Mutating a nanobody against holo-[acyl-carrier-protein] synthase

The target is holo-[acyl-carrier-protein] synthase from Thiotrichales.

Target sequence: MIIGIGVDIAKVSRFEKVLERHGERFVERILHPNEQNRYQTHGQPLSFFAKRYAAKEALSKALGTGIAKGVNFNEIEVRQDENGRPFLVLHESTLEVANKLGVKNLFLSLSDEQEYAIANVVLEG

Starting nanobody, numbered sequentially rather than by an antibody scheme: QVQLVESGGGLVQAGGSLRLSCAASGFTFYPPETYWYRQAPGKEREWVAAINWNGRQIEYADSVKGRFTISRDNAKNTVYLQMNSLKPEDTAVYYCYVFYREEYWGQGTQVTVSA

Co-folded model of the target and the binder:
């Protein structure tokens, strides 16, 4: 049974100033530590960041909480499977929120075009 | 209509204290991160402190550690900066800042610390 759906679109250029201004502090607040390591070595860090931001926002909308009430940006990890497909891993209090809502499966789809990143999340119980 | 409004600035003698407030409105969800910045005359804005939405992830610039305390009251959607042991070099316009899909800055509040 579908518990929730979330979509988010992020304009990639909007992250340029915040990443320049705040640098590593902003990255640490948004990205999970495993994502931070990938960000540091990524050839297109701005697009990488925008896709993760959109994914985490989409998840928070699917949960119905936003980034609040136990749901934190850096507790939501976008990981890749052996085929390169992205999927979500939840940690700490964010995982506890999802479990309390009866979430058993999370589905993620990411797409980007030069100016935009889009993420879709479906939660199944 | 996202809006950030700072208050609590003023003139104080060195060694004194001030408490700044940043009231936020117009967000669909609570802002995940709130930052304090300051800008002295003729200088670039510099980061001062940060707090996440639940108050459990807090950081300070080295120049203010031990003297400044950031906190929040989610019932009032307000973030505070308690400034103790103020020094003349703390003189600046203090801004609150939120990134939520794009940048939002408050209008700023002047803090002046006289010798």

All structures and binding outcomes here are computed predictions, not measurements.

The first design makes E103D in CDR3, where E103 forms a salt bridge with R21 on a target helix. It scores below the starting design, and the model cannot place it confidently on the target. Aspartate keeps the charge but is one carbon shorter, so it may struggle to reach R21.

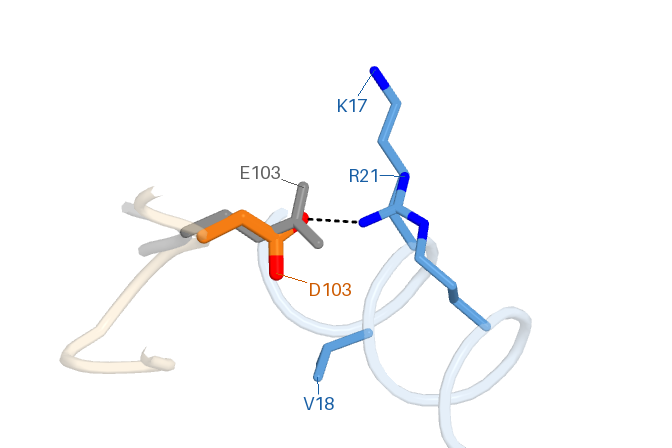
E103D beside target K17, V18 and R21, with the old side chain in gray, the new one in orange and target residues in blue. Here and below, any dashes link polar atoms that lie close in one sampled model; the description keeps to bonds found in a majority of the models.

Y35V changes a CDR1 tyrosine that rests against target H22. This design scores below the start. No reliable pose emerges, but a small valine branched close to the backbone may leave too much of the tyrosine's space empty.

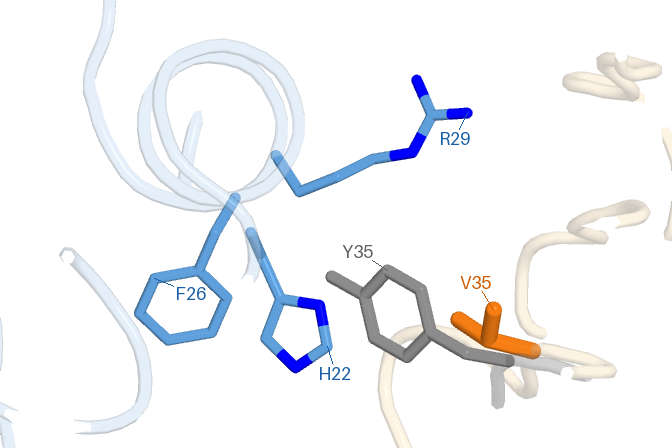
Y35V near target H22, F26 and R29.

E103I puts a hydrophobic side chain in place of the glutamate that pairs with target R21. The score falls far below the start, and the binding geometry is uncertain. Isoleucine offers the arginine neither a charge nor a hydrogen bond partner, which could explain a larger drop than with aspartate.

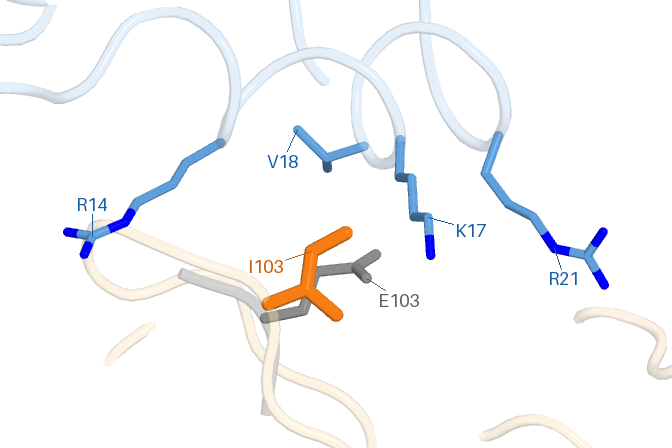
E103I with target R14, K17, V18 and R21.

E103N replaces the same partner of target R21 with a neutral amide. It scores far below the start, again without a dependable pose. Asparagine is about the size of aspartate yet fares worse, suggesting that negative charge matters here as well as reach.

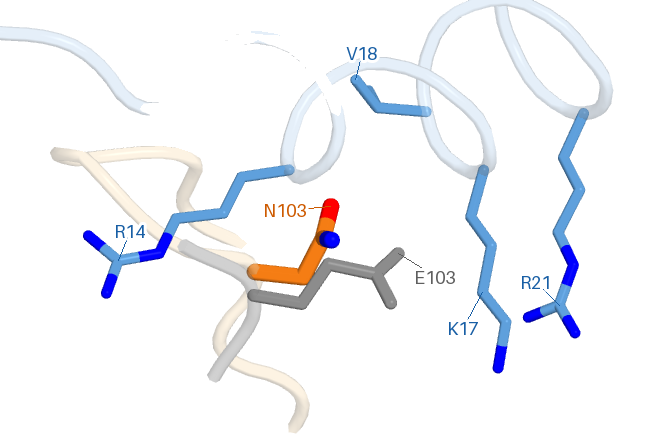
E103N among target R14, K17, V18 and R21.

The next design combines F29Y in CDR1 with F99R in CDR3. Binder F29 lies on target loop residues T65 and G66, while F99 nestles among target R14, F15, V18, F26 and Y53. The pair scores far below the start and has no convincing placement. Putting a positive charge in a largely hydrophobic pocket beside R14 is the likelier cause, though the two mutations are not tested apart.

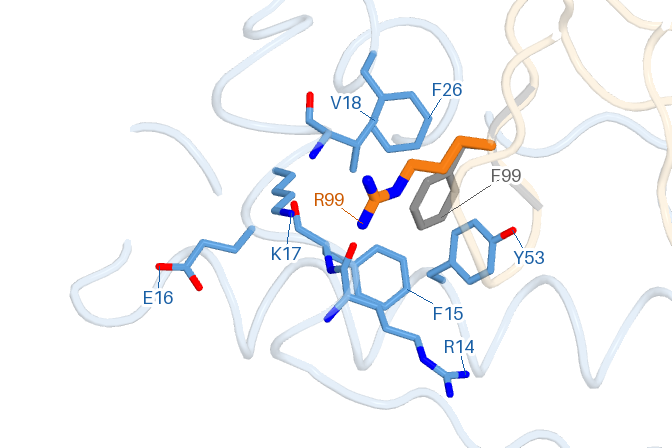
F99R, with the variant laid onto the earlier design's pose, near target R14, F15, V18, F26 and Y53.

W53N in CDR2 comes together with Y100R in CDR3. Binder W53 covers the target loop at A68, K69, G70 and N72 and hydrogen bonds to N72, while Y100 leans on target E57. This design scores above the start and becomes the best design so far, carrying both mutations forward.

N53 still touches A68 and hydrogen bonds to N72, through both its side chain and its backbone, and it adds bonds to the target backbone at G70 and V71. R100 forms a salt bridge with target E57 and packs against I67. Binder F29 and Y30 also gain contacts along the loop. A small amide plausibly suits exposed backbone, and arginine complements an acid, but either mutation or both could account for the gain.

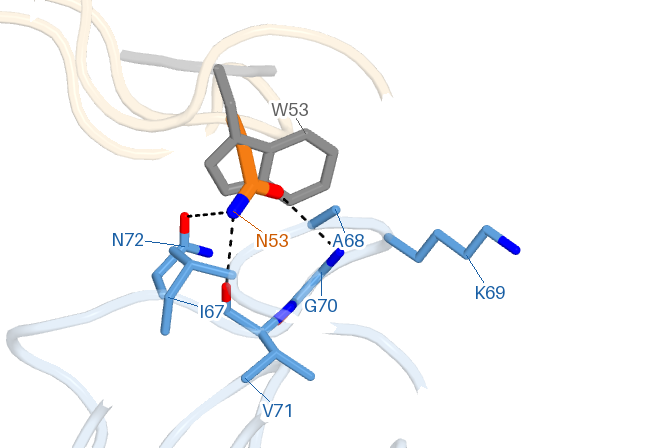
W53N against the target loop from I67 to N72.

R56E reverses the charge of a CDR2 arginine that pairs with target E96. It scores below the best design so far. E56 only grazes target S93, and binder N53 and N54 each lose a hydrogen bond to target N72, although N52 gains one. Replacing attraction to E96 with a like charge probably unsettles this part of CDR2.

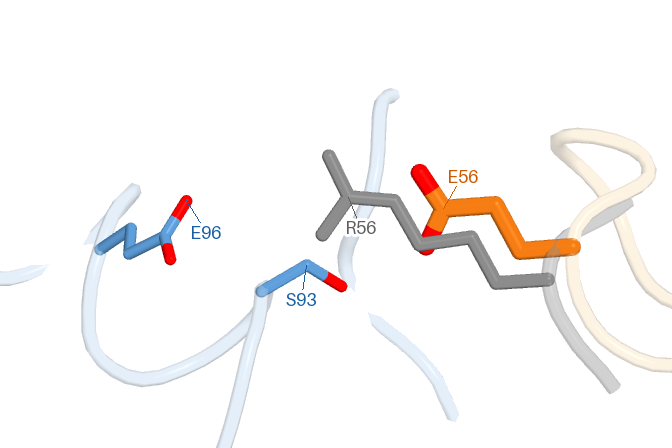
R56E near target S93 and E96.

Y30G removes a CDR1 side chain, at a residue that packs on target A68 and hydrogen bonds to the backbone of K69. The design scores above the best design so far, and G30 is kept. Glycine hardly touches A68, while binder R100 gains packing against target F73. The local contacts do not explain the gain; perhaps less bulk or a more flexible CDR1 lets the nanobody settle differently.

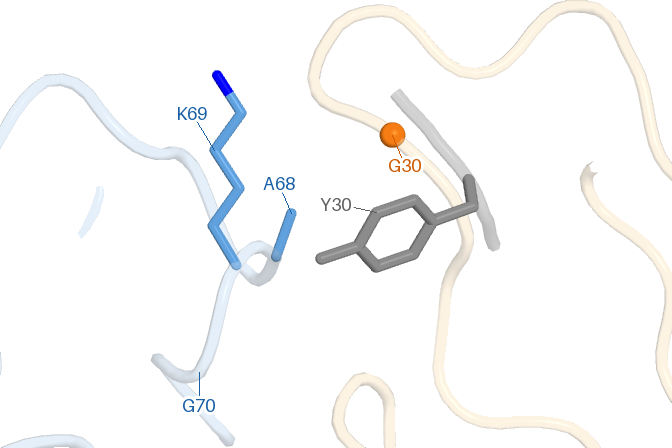
Y30G beside target A68, K69 and G70.

E33Q neutralizes a CDR1 glutamate that packs against target R29 and forms a salt bridge with it. The result scores below the best design so far. Q33 keeps the packing and hydrogen bonds to that arginine's backbone. Elsewhere, binder R101 gains a salt bridge with target E57, and R100 leaves F73. Since glutamine is nearly the same shape as glutamate, the missing charge is the likely cost.

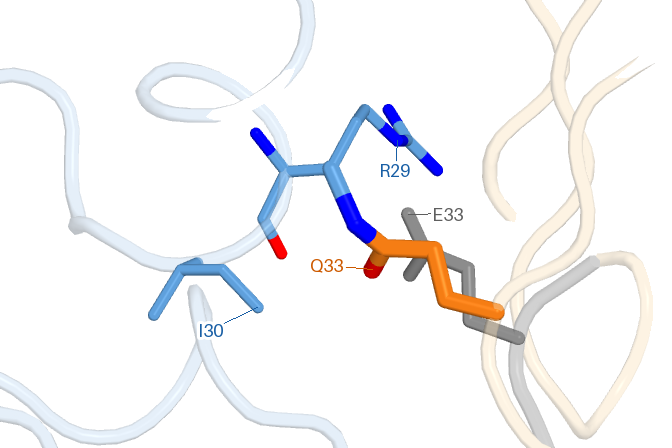
E33Q with target R29 and I30.

N53R replaces the binder asparagine that touches target A68 and hydrogen bonds to G70, V71 and N72. This one scores far below the best design so far, with no trustworthy pose. Arginine probably cannot reproduce those close bonds, and it brings positive charge toward target K69. Size alone is an incomplete explanation, since tryptophan sits here in the starting design.

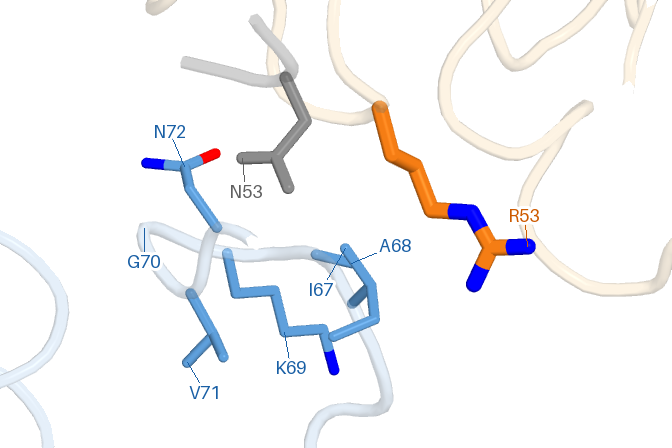
N53R at the target loop spanning I67 to N72.

R101L changes a CDR3 arginine that forms a salt bridge with target D8, hydrogen bonds to the I9 backbone and contacts Y53, while lying near the like charges of R14 and K61. It scores below the best design so far. L101 retains the packing and its own backbone hydrogen bond to target Y53, but loses the strand residues D8 and I9. Those interactions apparently outweigh any relief from nearby positive charge.

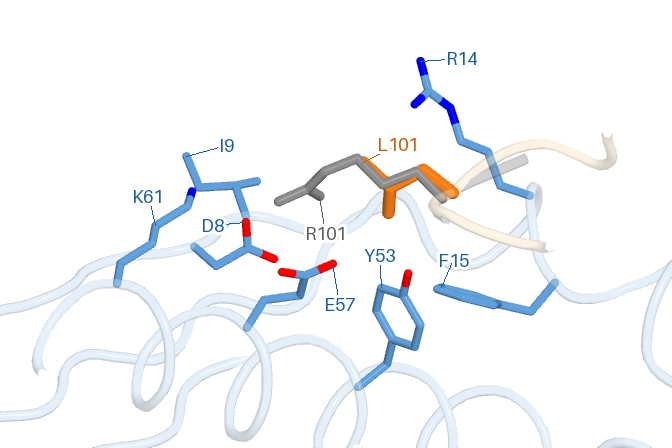
R101L surrounded by target D8, I9, R14, Y53 and K61.

R56K and R101G alter two binder arginines: R56 touches target S93 and pairs with E96, and R101 engages target D8, I9 and Y53. Together they score below the best design so far. K56 makes no lasting contact, G101 keeps only its backbone bond to Y53, and R100 loses its packing on target F73. Positive charge alone seems insufficient to hold E96, though the cost cannot be divided between the mutations.

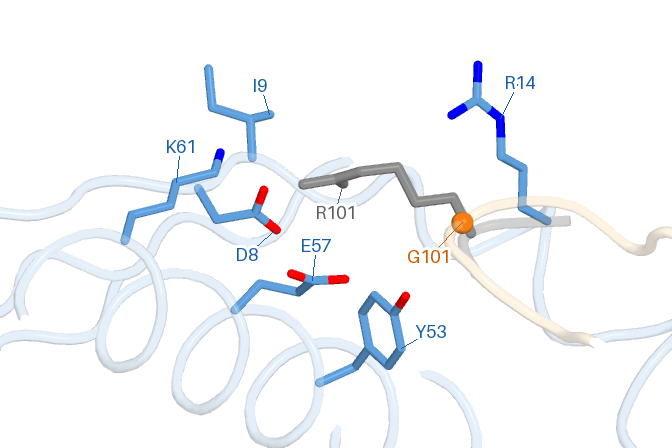
R101G near target D8, I9, R14, Y53 and K61.

Y35L returns to the CDR1 tyrosine, which in the current complex packs on target R29. The design scores above the best design so far and takes its place. L35 also packs on R29, and binder Q57 loses a hydrogen bond to target E75, so the contacts offer no clear reason. Leucine may fit the arginine's aliphatic stem better than a ring while reaching farther than valine, although valine was tried in a different background.

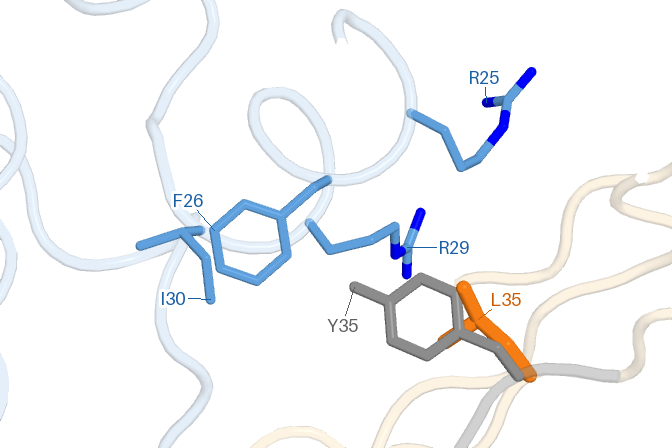
Y35L beside target R25, F26, R29 and I30.

G30M and R56L introduce hydrophobic side chains where binder G30 skims target A68 and R56 contacts target S93 and E96. The combination scores far below the best design so far. M30 only brushes I67 and A68, and L56 scarcely reaches S93. Binder L35 loses target R29, and R100 loses I67 and F73. The missing salt bridge and the bulk restored at position 30 could both contribute.

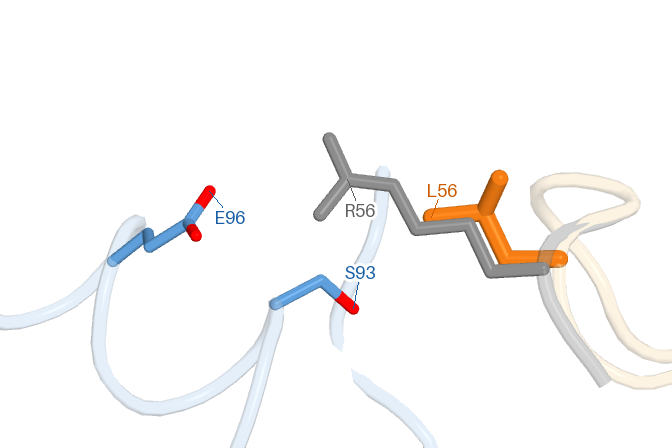
R56L near target S93 and E96.

E33T in CDR1 is paired with Q57Y in CDR2. Both original residues engage target R29, E33 through packing and a salt bridge and Q57 through a hydrogen bond; Q57 also bonds to target N74. The design scores far below the best design so far. T33 retains only packing on R29, and Y57 barely meets it. Losing these polar partners together is a plausible cause, consistent with E33Q.

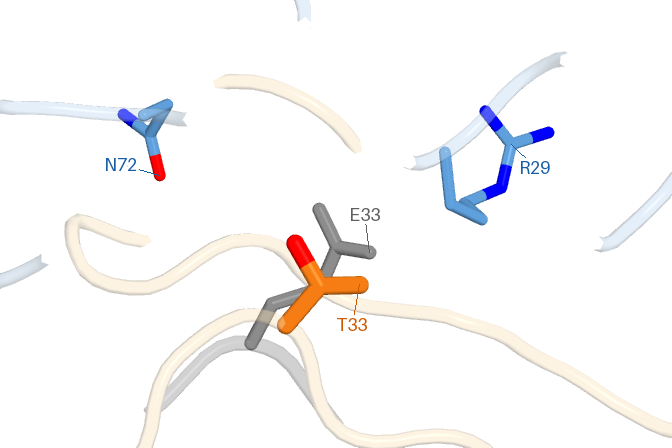
E33T with target R29 and N72.

F29P and N54S change the binder phenylalanine lying on target T65 and G66 and the CDR2 asparagine that packs on target G70 and hydrogen bonds to N72 and S93. They score far below the best design so far. P29 contacts A68 and K69 instead, and S54 only lightly touches the asparagine's partners. Proline may reshape CDR1, and serine may be too short to bridge N72 and S93; their shares are unknown.

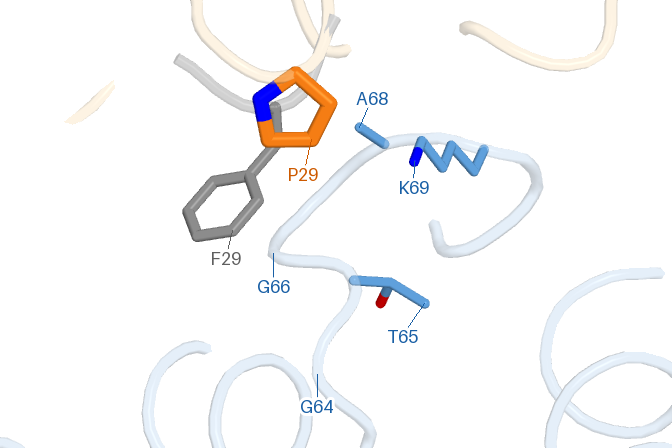
F29P along target G64, T65, G66, A68 and K69.

F29L comes with R101Q, changing the ring on target T65 and G66 and the arginine that pairs with target D8. This design scores far below the best design so far. L29 has no stable target contact, and Q101 hydrogen bonds to D8 in place of the salt bridge while still contacting target Y53. Binder L35, N52 and N53 also lose packing. A flat ring may suit the glycine-rich loop better than leucine, but the lost charge could matter too.

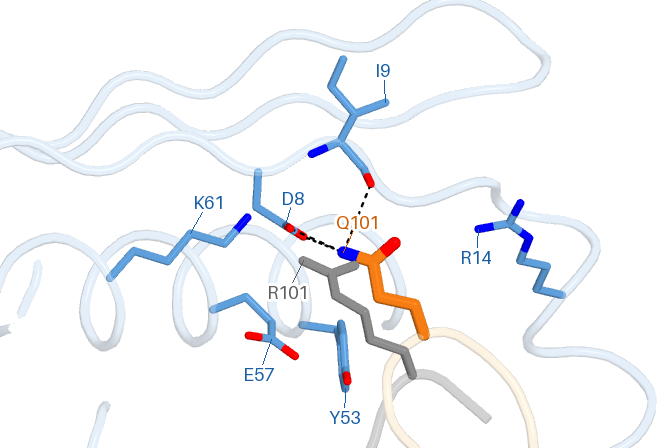
R101Q among target D8, I9, R14, Y53 and K61.

R101H and E103Q both fall in CDR3, where R101 pairs with target D8, and E103 pairs with target R21, hydrogen bonds to H22 and packs on V18. The pair scores far below the best design so far. H101 hydrogen bonds to D8 and packs on target D8, Y53 and E57, while Q103 keeps only V18. The added packing apparently cannot make up for the lost salt bridges, in line with the single mutations at each position.

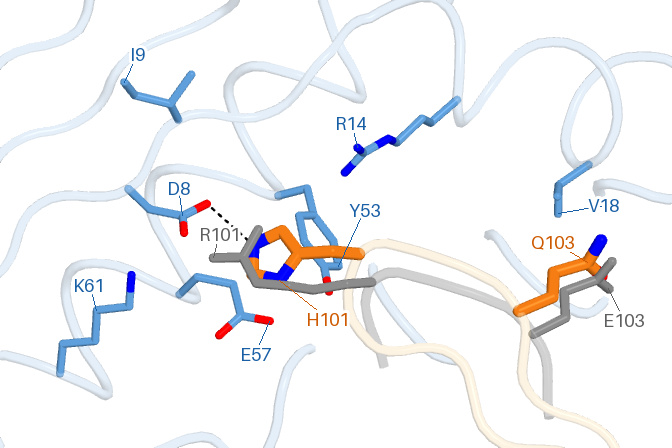
R101H and E103Q with target D8, R14, V18, Y53 and E57.

The best design overall carries Y30G, Y35L, W53N and Y100R. It scores far above the starting design, and its interface is predicted with confidence.

Final sequence: QVQLVESGGGLVQAGGSLRLSCAASGFTFGPPETLWYRQAPGKEREWVAAINNNGRQIEYADSVKGRFTISRDNAKNTVYLQMNSLKPEDTAVYYCYVFRREEYWGQGTQVTVSA

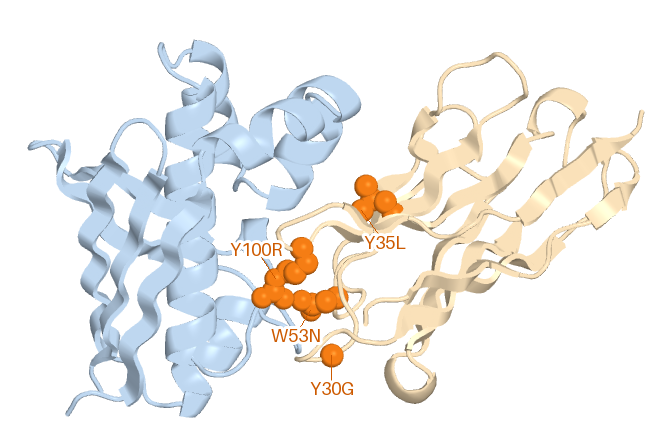
The whole final complex, with the target in pale blue, the binder in pale orange and side chains that differ from the start as orange spheres.

For this target, the predictions favor matched charges with enough reach: binder glutamates at 33 and 103 for target R29 and R21, and binder arginines at 56 and 101 for target E96 and D8. Binder R100, introduced alongside N53, pairs with target E57. Binder E59 meets target R25 and R29, though it is never varied.

The modelled interface also favors asparagines at binder 53 and 54 for the target loop from G70 to N72, and glutamine at 57 for target R29 and N74. Phenylalanine at binder 99 fills the patch of target F15, V18, F26 and Y53, and another at 29 covers T65 and G66. Much of the evidence for these positions comes from paired mutations. Single mutations support glycine at 30 and leucine at 35, each over tyrosine.

The predictions argue against shortening, neutralizing or reversing the tested salt bridge partners, and against arginine at binder 53, valine at 35 and probably a charge at 99. They also caution against choosing by contacts alone, since glycine at 30 gives up contacts and still scores above tyrosine.